Minibinder design against ribosomal protein L6

Target, 50S ribosomal protein L6 from Schlesneria: MSRVGKKPIPIPQGVTFAFKDGVATASKGNRTLTVPVDNRISLKVNDGNTVVVERINDNRESRALHGLTRALVNNMVVGLVQPWEVKLEIVGVGYQAALKNNVISLQVGFANNIELKVPEGVSCELPDNTHVVIKSADKHAAGQFAANIRAVRPPEPYKGKGIRYAGEHVRRKAGKAFGS

Starting binder, 71 residues: GVNFDLDFENISQEEFKKIFKKYMIENGIDPEEAKVKRPGIFFELYDTLKEALKKGLSNKEAFRYALKFLQ

Computed backbone of the complex, before any changes:
């Protein structure tokens, strides 16, 4: 019932949080993320330690915006402390990746290796030459870069060769020679 | 304009991207400039749309809110 009945969002140590001119901003070190806030929603920052998301009224749209805003603000502050992570696997004999100077090089069956520059705000690590770990405080930047890598050679349905998300179920077809 | 009667709850990311680019142009925003300035923007807009619909916003309300990320 209460407009302030939702649990406060803790602001982790090292994170600076501000709400001004309809925009919530969170920073840690040199990284800054923002979330736009509808004028029917307000944020109250308690002594730099917590954020409470409040709505002006109890109508349907304000309740929807309240839930949305709380979810986005929570993801923003969590991502600054515990970066979002996406793992990829490279499957296939002779398929592998290498990382040098912030460029991932993909050897996945083309005549030449396919290179992708790791975007600003994203880290890319290779635990070995068939596994890729992508991290970012920005969930969507991590997801987009992972998708760009996978799109170079998505898993094929016969042997499962290609680049897939860790744990991705790849639909397989029976072994006809050209059923691709 | 954009047809807000479509089933955006089940829309693919690629279909969403095409439709939202049209919406951006109608609102004076260059989709290619936005993509250069902010890599991952269409993933973010798609996820924001899905979360907004999950929280109970209408299709039109969700589009209007998502546009704020570009302004």
């Amino acid at each position: 019932m209460s407009r302030v009945g939702k649990k406060p969002i803790p602001i982790p140590q090292g994170v600076t949080f501000a709400f001004k001119d309809g925009v919530a901003t969170a920073s840690k070190g040199n990284r800054t993320l923002t979330v736009p806030v509808d004028n029917r929603i307000s944020l109250k920052v308690n002594d730099g330690n917590t954020v409470v998301v409040e709505r002006i009224n109890d109508n349907r749209e304000s309740r929807a915006l309240h839930g949305l805003t709380r979810a986005l603000v929570n993801n923003m502050v969590v991502g600054l402390v515990q970066p979002w992570e996406v793992k990829l696997e490279i499957v296939g004999v002779g398929y592998q990746a290498a990382l040098k100077n912030n460029v991932i090089s993909l050897q996945v069956g083309f005549a030449n290796n396919i290179e992708l520059k790791v975007p600003e705000g994203v880290s890319c690590e290779l635990p070995d030459n068939t596994h890729v770990v992508i991290k970012s405080a920005d969930k969507h930047a991590a997801g987009q870069f992972a998708a760009n890598i996978r799109a170079v050679r998505p898993p094929e349905p016969y042997k499962g060769k290609g680049i897939r998300y860790a744990g991705e179920h790849v639909r397989r077809k029976a072994g006809k020679a050209f059923g691709s | 304009g954009v047809n807000f009667d479509l089933d955006f709850e089940n829309i693919s990311q690629e279909e969403f991207k095409k439709i939202f680019k049209k919406y951006m142009i109608e609102n004076g925003i260059d989709p290619e400039e936005a993509k250069v300035k902010r890599p991952g923007i269409f993933f973010e807009l798609y996820d924001t749309l899905k979360e907004a619909l999950k929280k109970g916003l209408s299709n039109k309300e969700a589009f209007r809110y998502a546009l704020k990320f570009l302004q």

The site is mostly helical. One target helix presents the nonpolar residues A64, L65, L68, A71 and L72, with charged R60 and E61 at one end and P36 and D38 nearby. Another presents H140, G143 and Q144, just after the loop residue D138. The starting binder meets this surface with helix 3, helix 4 and the loop between them. All structures and effects on binding described here are computed by a model, not measured.

Each trial mutates the baseline, meaning the best design so far, and is compared with it. Mutations are always in the binder.

Trial 1. L57E and F69M change a loop leucine that rests on target A64 and L65 and a helix 4 phenylalanine that lies against target P36. The variant is predicted to bind far more weakly and is dropped. The model cannot place it reliably. A carboxylate facing nonpolar side chains is a plausible cause, though the effects of the two mutations cannot be separated.

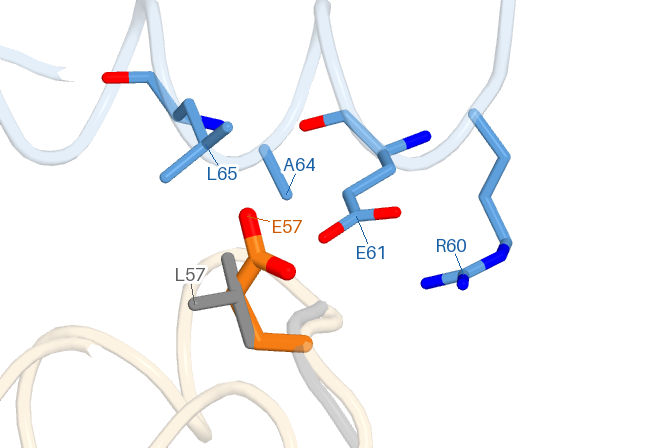
L57E laid onto the baseline pose, with the old side chain in gray, the new one in orange and target R60, E61, A64 and L65 in blue. Dashes in these pictures mark polar contacts in a single prediction; the text goes by what most predictions agree on, which may be fewer bonds.

Trial 2. Y65I replaces a helix 4 tyrosine that hydrogen bonds to the backbone of target P36 and touches P36, L68 and L72. By the model, binding is much less likely, so the baseline stays. No dependable complex emerges. Isoleucine lacks the hydroxyl and reach of tyrosine, which may matter in this particular design, but there are no new contacts to confirm it.

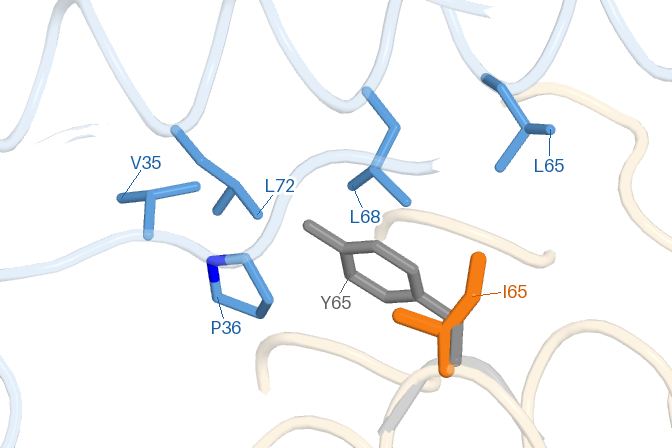
Y65I laid onto the baseline pose, near target V35, P36, L65, L68 and L72.

Trial 3. A52W puts tryptophan in place of a helix 3 alanine that just grazes target L68. Predicted binding is far weaker, and alanine stays. The variant's position on the target is uncertain. The space between the helix and target L68 is probably too small for an indole ring.

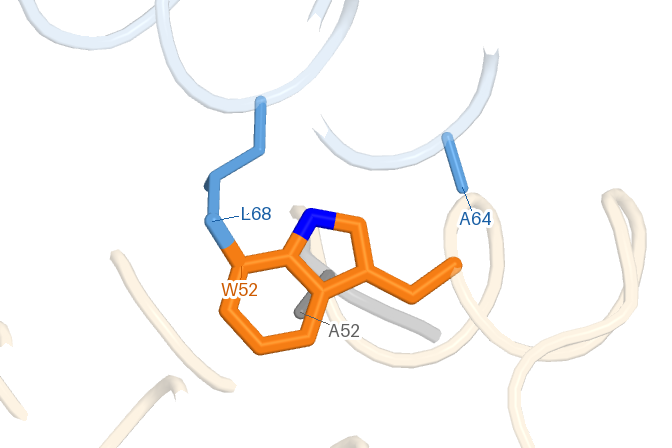
A52W with target A64 and L68.

Trial 4. E51W changes a helix 3 glutamate that leans on target L68. The model rates this variant much less likely to bind, and it is set aside. It has no convincing docked structure. Although a hydrophobic residue might seem a natural partner for leucine, the rigid ring may not fit where the slender, flexible glutamate does.

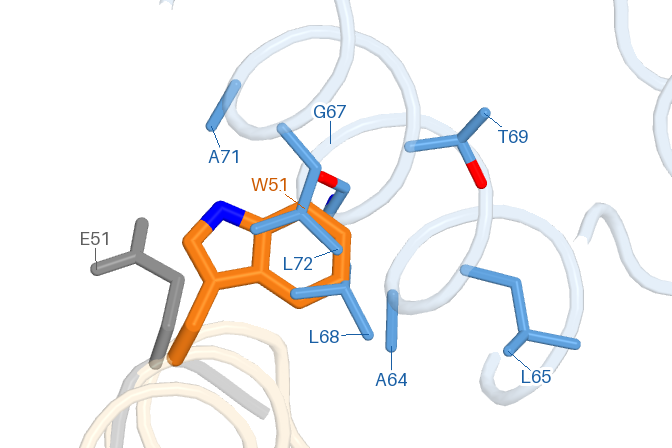
E51W laid onto the baseline pose, with target residues including G67, L68, A71 and L72.

Trial 5. G56A adds a methyl group to the loop glycine whose backbone hydrogen bonds to target R60. The variant is predicted to bind far more weakly, so glycine is retained. Its contacts cannot be assigned with confidence. Glycine allows backbone angles that strain other residues, and alanine may distort the turn between helices 3 and 4.

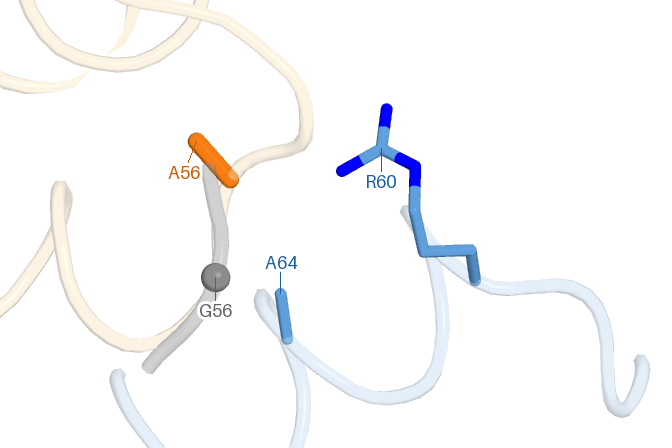
G56A laid onto the baseline pose, beside target R60 and A64.

Trial 6. T48I and K55Y both fall in helix 3, where T48 makes no consistent target contact and K55 lies along target A64, G67 and L68. This design is predicted to bind more tightly and becomes the baseline. I48 reaches target H140, and Y55 covers target G67, L68 and A71. Binder Y65 stops packing against target P36, and binder K68 loses its salt bridge to target D38. Added nonpolar contact probably outweighs those losses, though neither mutation can be credited alone.

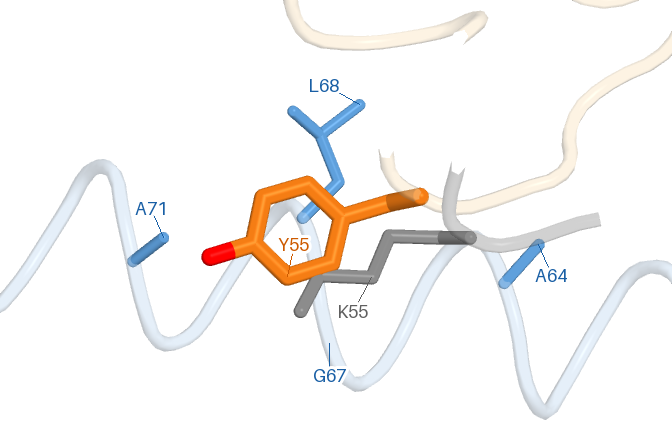
K55Y with target A64, G67, L68 and A71.

Trial 7. E44S shortens and neutralizes a helix 3 glutamate that sits against target H140. Predicted binding is essentially unchanged, and the baseline keeps E44. Serine only brushes target D138 and H140. The lost packing may be offset by removing a negative charge near D138.

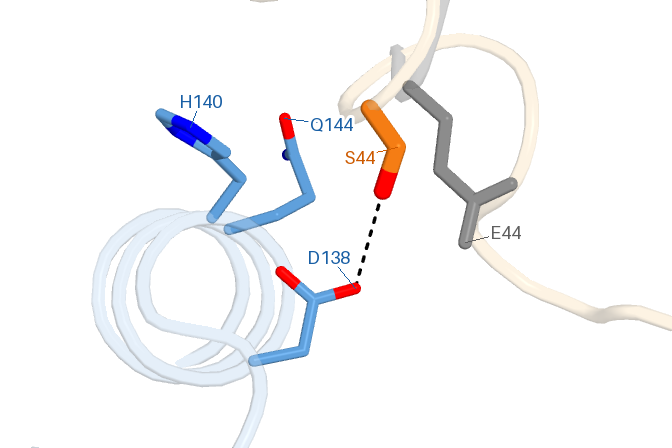
E44S with target D138, H140 and Q144.

Trial 8. E44D shortens the same neighbor of target H140 but keeps its charge. The model makes binding less likely, so this is not carried forward. D44 sits close to target D138, and neither it nor binder I48 packs against target H140. Since the smaller serine is tolerated, repulsion between the carboxylates is a likelier cause than length alone.

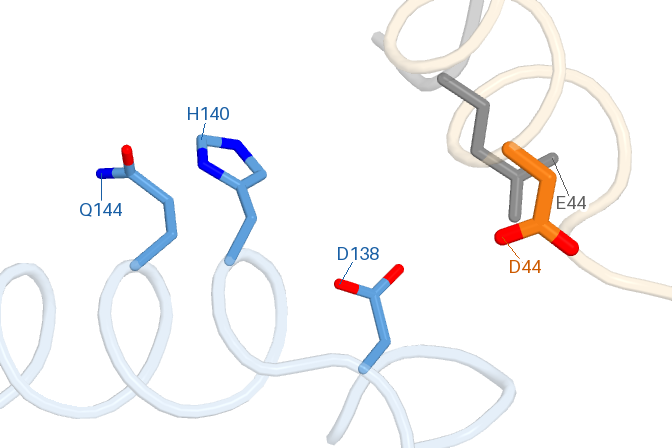
E44D with target D138, H140 and Q144.

Trial 9. E61Q neutralizes a helix 4 glutamate that forms a salt bridge with target R60 while touching the target's own, like-charged E61. The variant is predicted to bind more weakly and is dropped. Q61 hydrogen bonds to target E61, and binder K68 regains its salt bridge to target D38. However, target R60 loses both its salt bridge and its hydrogen bond to binder G56, which may cost more than the relief from repulsion gains.

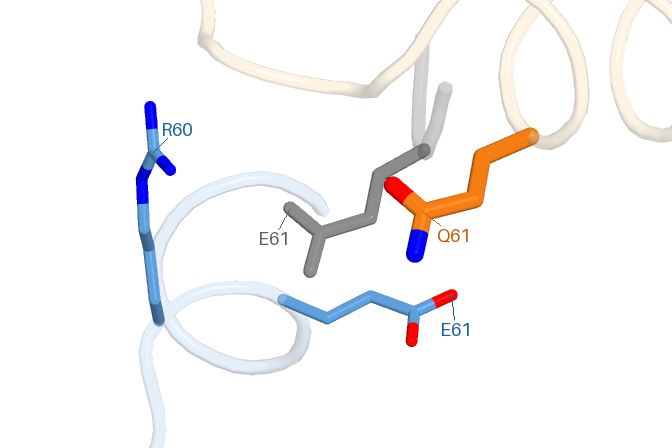
Binder E61Q with target R60 and E61.

Trial 10. Y55I and L57W shrink the residue covering target G67, L68 and A71 and enlarge the one on target A64 and L65. Binding becomes far less likely by the model, leaving the baseline as it is. No reliable arrangement of the chains is found. Loss of the flat ring at 55, crowding at 57, or both could be responsible.

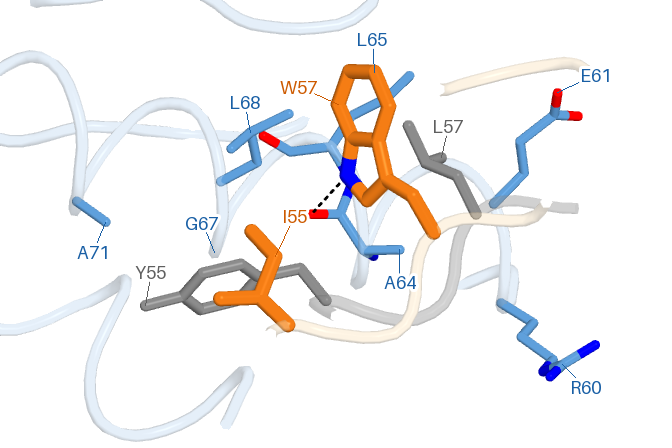
Y55I and L57W with target R60, E61, A64, L65, G67, L68 and A71.

Trial 11. I48E puts an acid in place of the isoleucine that touches target H140. Much weaker binding is predicted, and I48 stays. The model is unsure how the variant docks. Both threonine and isoleucine allow a complex, so the trouble may be the cost of partly burying a charge here.

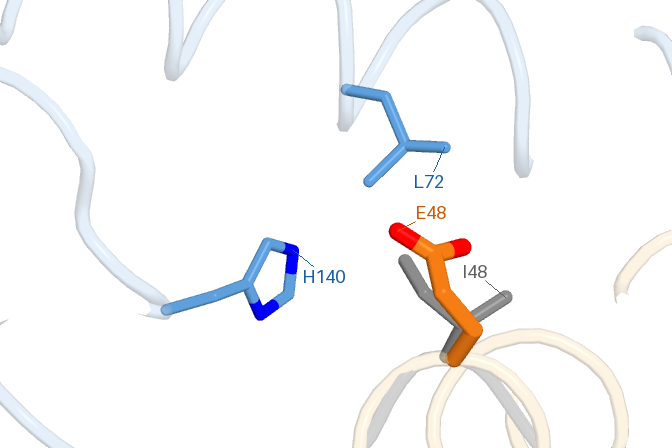
I48E laid onto the baseline pose, near target L72 and H140.

Trial 12. E44K reverses the charge of the glutamate lying against target H140. The variant is more likely to bind, by the model, and is the new baseline. K44 keeps the H140 contact. Elsewhere, binder E61 switches its salt bridge from target R60 to R40 and comes near target D38. Lysine plausibly offers enough length to pack and a charge that suits nearby target D138, a reading consistent with the serine and aspartate results.

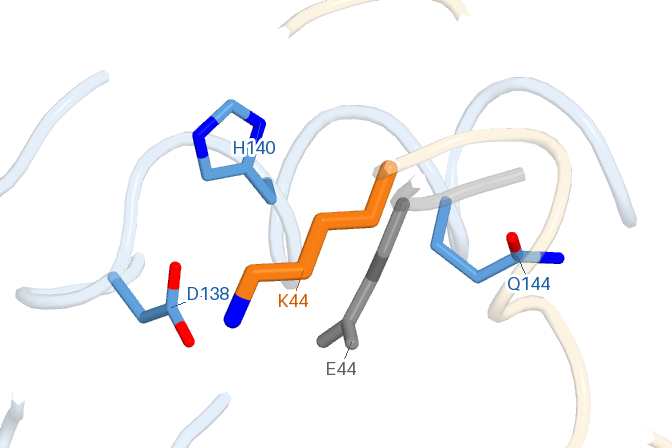
E44K with target D138, H140 and Q144.

Trial 13. L57F exchanges the loop leucine on target A64 and L65 for an aromatic residue. The design is predicted to bind much more weakly and is discarded. There is no trustworthy bound structure to inspect. Phenylalanine is also nonpolar, so size and shape probably matter here, in keeping with the double mutants carrying L57E and L57W.

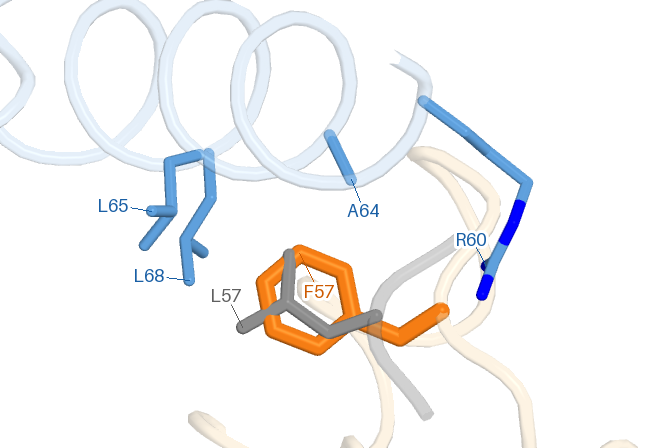
L57F with target R60, A64, L65 and L68.

Trial 14. F43L and E51L alter two helix 3 residues, the first in contact with target G143 and Q144 and the second with target L68. The model finds binding far less likely, and neither is kept. The binder shifts: L43 has no lasting target contact, and L51 meets target L72. Binder I48 loses a contact it has with L72 in the baseline, and binder E61 leaves target R40 and D38. Either mutation could drive the shift, by removing an aromatic anchor or by favoring different packing.

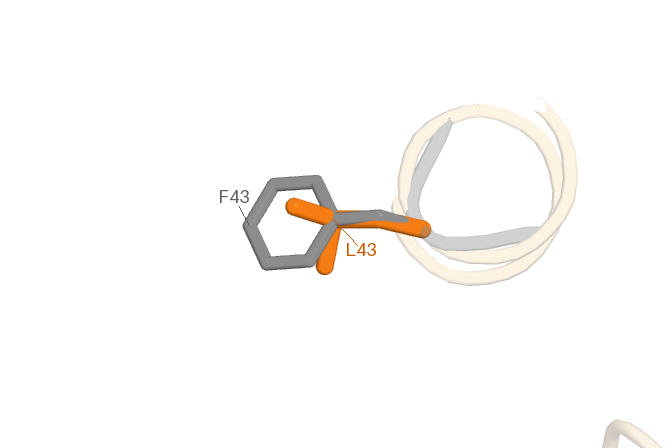
F43L, with the baseline binder laid onto the variant's pose and no target residues drawn.

Trial 15. Y46P places proline in helix 3, replacing a tyrosine with no persistent target contact. Tighter binding is predicted, and the variant becomes the baseline. P46 touches target Q144, binder F43 gains target P119 and A141, and Q13 in binder helix 1 reaches target N148. Binder I48 leaves target L72, and binder E61 leaves target R40 and D38. Proline usually disrupts helices, but here it may reshape helix 3 so that its neighbors sit closer to the target.

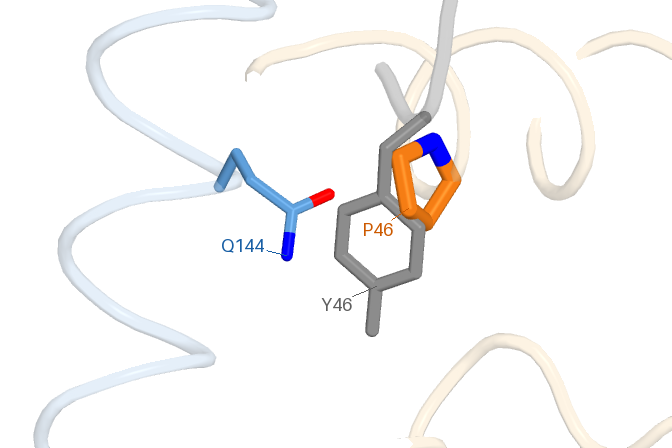
Y46P beside target Q144, with the earlier binder laid onto the new pose.

Trial 16. P46F and Y55H replace the proline on target Q144 and the tyrosine over target G67, L68 and A71. The variant is predicted to bind more weakly, so the baseline holds. F46 makes no regular target contact, and H55 keeps G67 and L68 but misses A71. The contacts that binder Q13 and F43 gain in trial 15 disappear. This fits a shaping role for proline, although the smaller ring at 55 may also contribute.

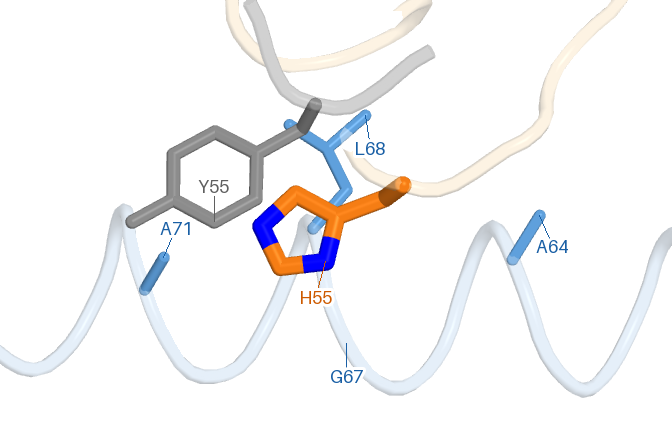
Y55H with target A64, G67, L68 and A71.

Trial 17. K44F replaces a lysine that, in the current baseline, touches target H140 and forms a salt bridge with target D138. By the model, the variant is far less likely to bind, and K44 remains. F44 only skims target H140, A141 and Q144, while binder Q13 and F43 again lose their added contacts. Neutral serine is tolerated on an earlier baseline, so an awkward fit of the ring probably adds to the loss of the charge pair.

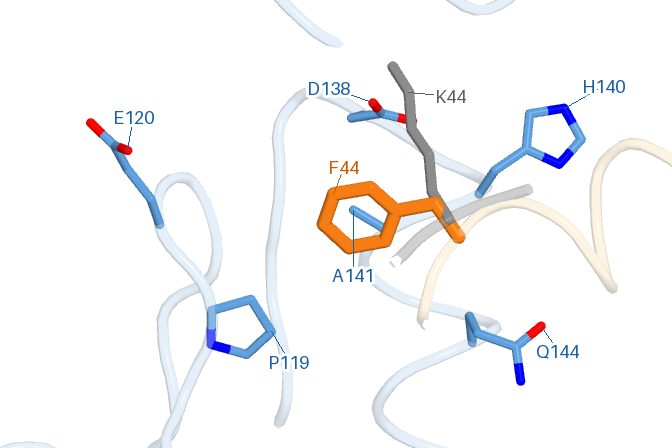
K44F with target P119, E120, D138, H140, A141 and Q144.

Trial 18. Y65V removes the tyrosine that hydrogen bonds to the backbone of target P36 and now touches P36, L65, L68 and L72. Predicted binding is about the same, and the baseline keeps Y65. V65 touches only target L68. Binder K44 and L57 gain packing on target D38's distant counterpart D138 and on L68, respectively, and binder E61 trades target R60 for R40. Binder Q13 loses target N148, and binder R64 loses a salt bridge to target E61. The contacts do not clearly explain the contrast with Y65I in trial 2; the mutations adopted since may make the tyrosine less necessary.

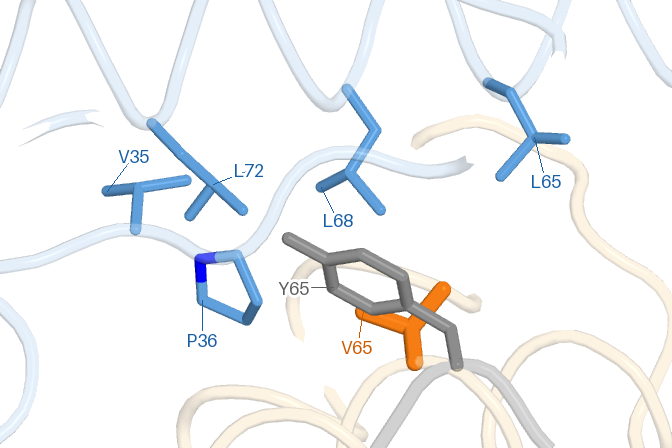
Y65V with target V35, P36, L65, L68 and L72.

The best design comes from trial 15 and carries E44K, Y46P, T48I and K55Y. It is predicted to bind far more tightly than the starting binder, and the model is confident in its interface.

Final binder: GVNFDLDFENISQEEFKKIFKKYMIENGIDPEEAKVKRPGIFFKLPDILKEALKYGLSNKEAFRYALKFLQ

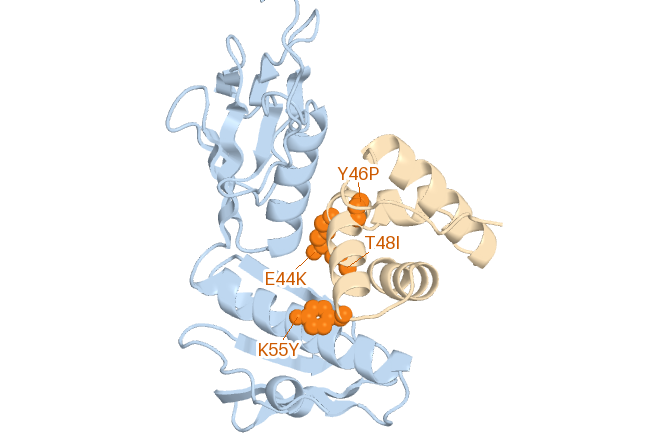
The whole final complex, with the target in pale blue, the binder in pale orange and the side chains that differ from the start as orange spheres.

Around target H140 and Q144, the predictions favor close packing by binder helix 3. The preferred set is an aromatic F43 against target P119, A141, Q144 and F145, a long, positive K44 near target D138, proline at 46 and a nonpolar I48 against target H140. Binder D47 hydrogen bonds to target H140 and Q144, though no trial tests it.

Along the helix bearing target L68, the model favors a binder with a flexible E51, a small A52, a flat Y55, glycine at 56 and leucine at 57. The predicted gain from I48 and Y55 is shown only for the pair. On binder helix 4, an acidic E61 near target R60 is preferred to its amide, while Y65 can give way to valine in the final design despite its broad contact.

The predictions argue against aspartate or phenylalanine at binder position 44, an acid at 48, tryptophan at 51 or 52, alanine at 56, and an aromatic ring or probably an acid at 57. Extra hydrophobic bulk alone is not expected to tighten binding: the side chain also has to fit the space the target offers.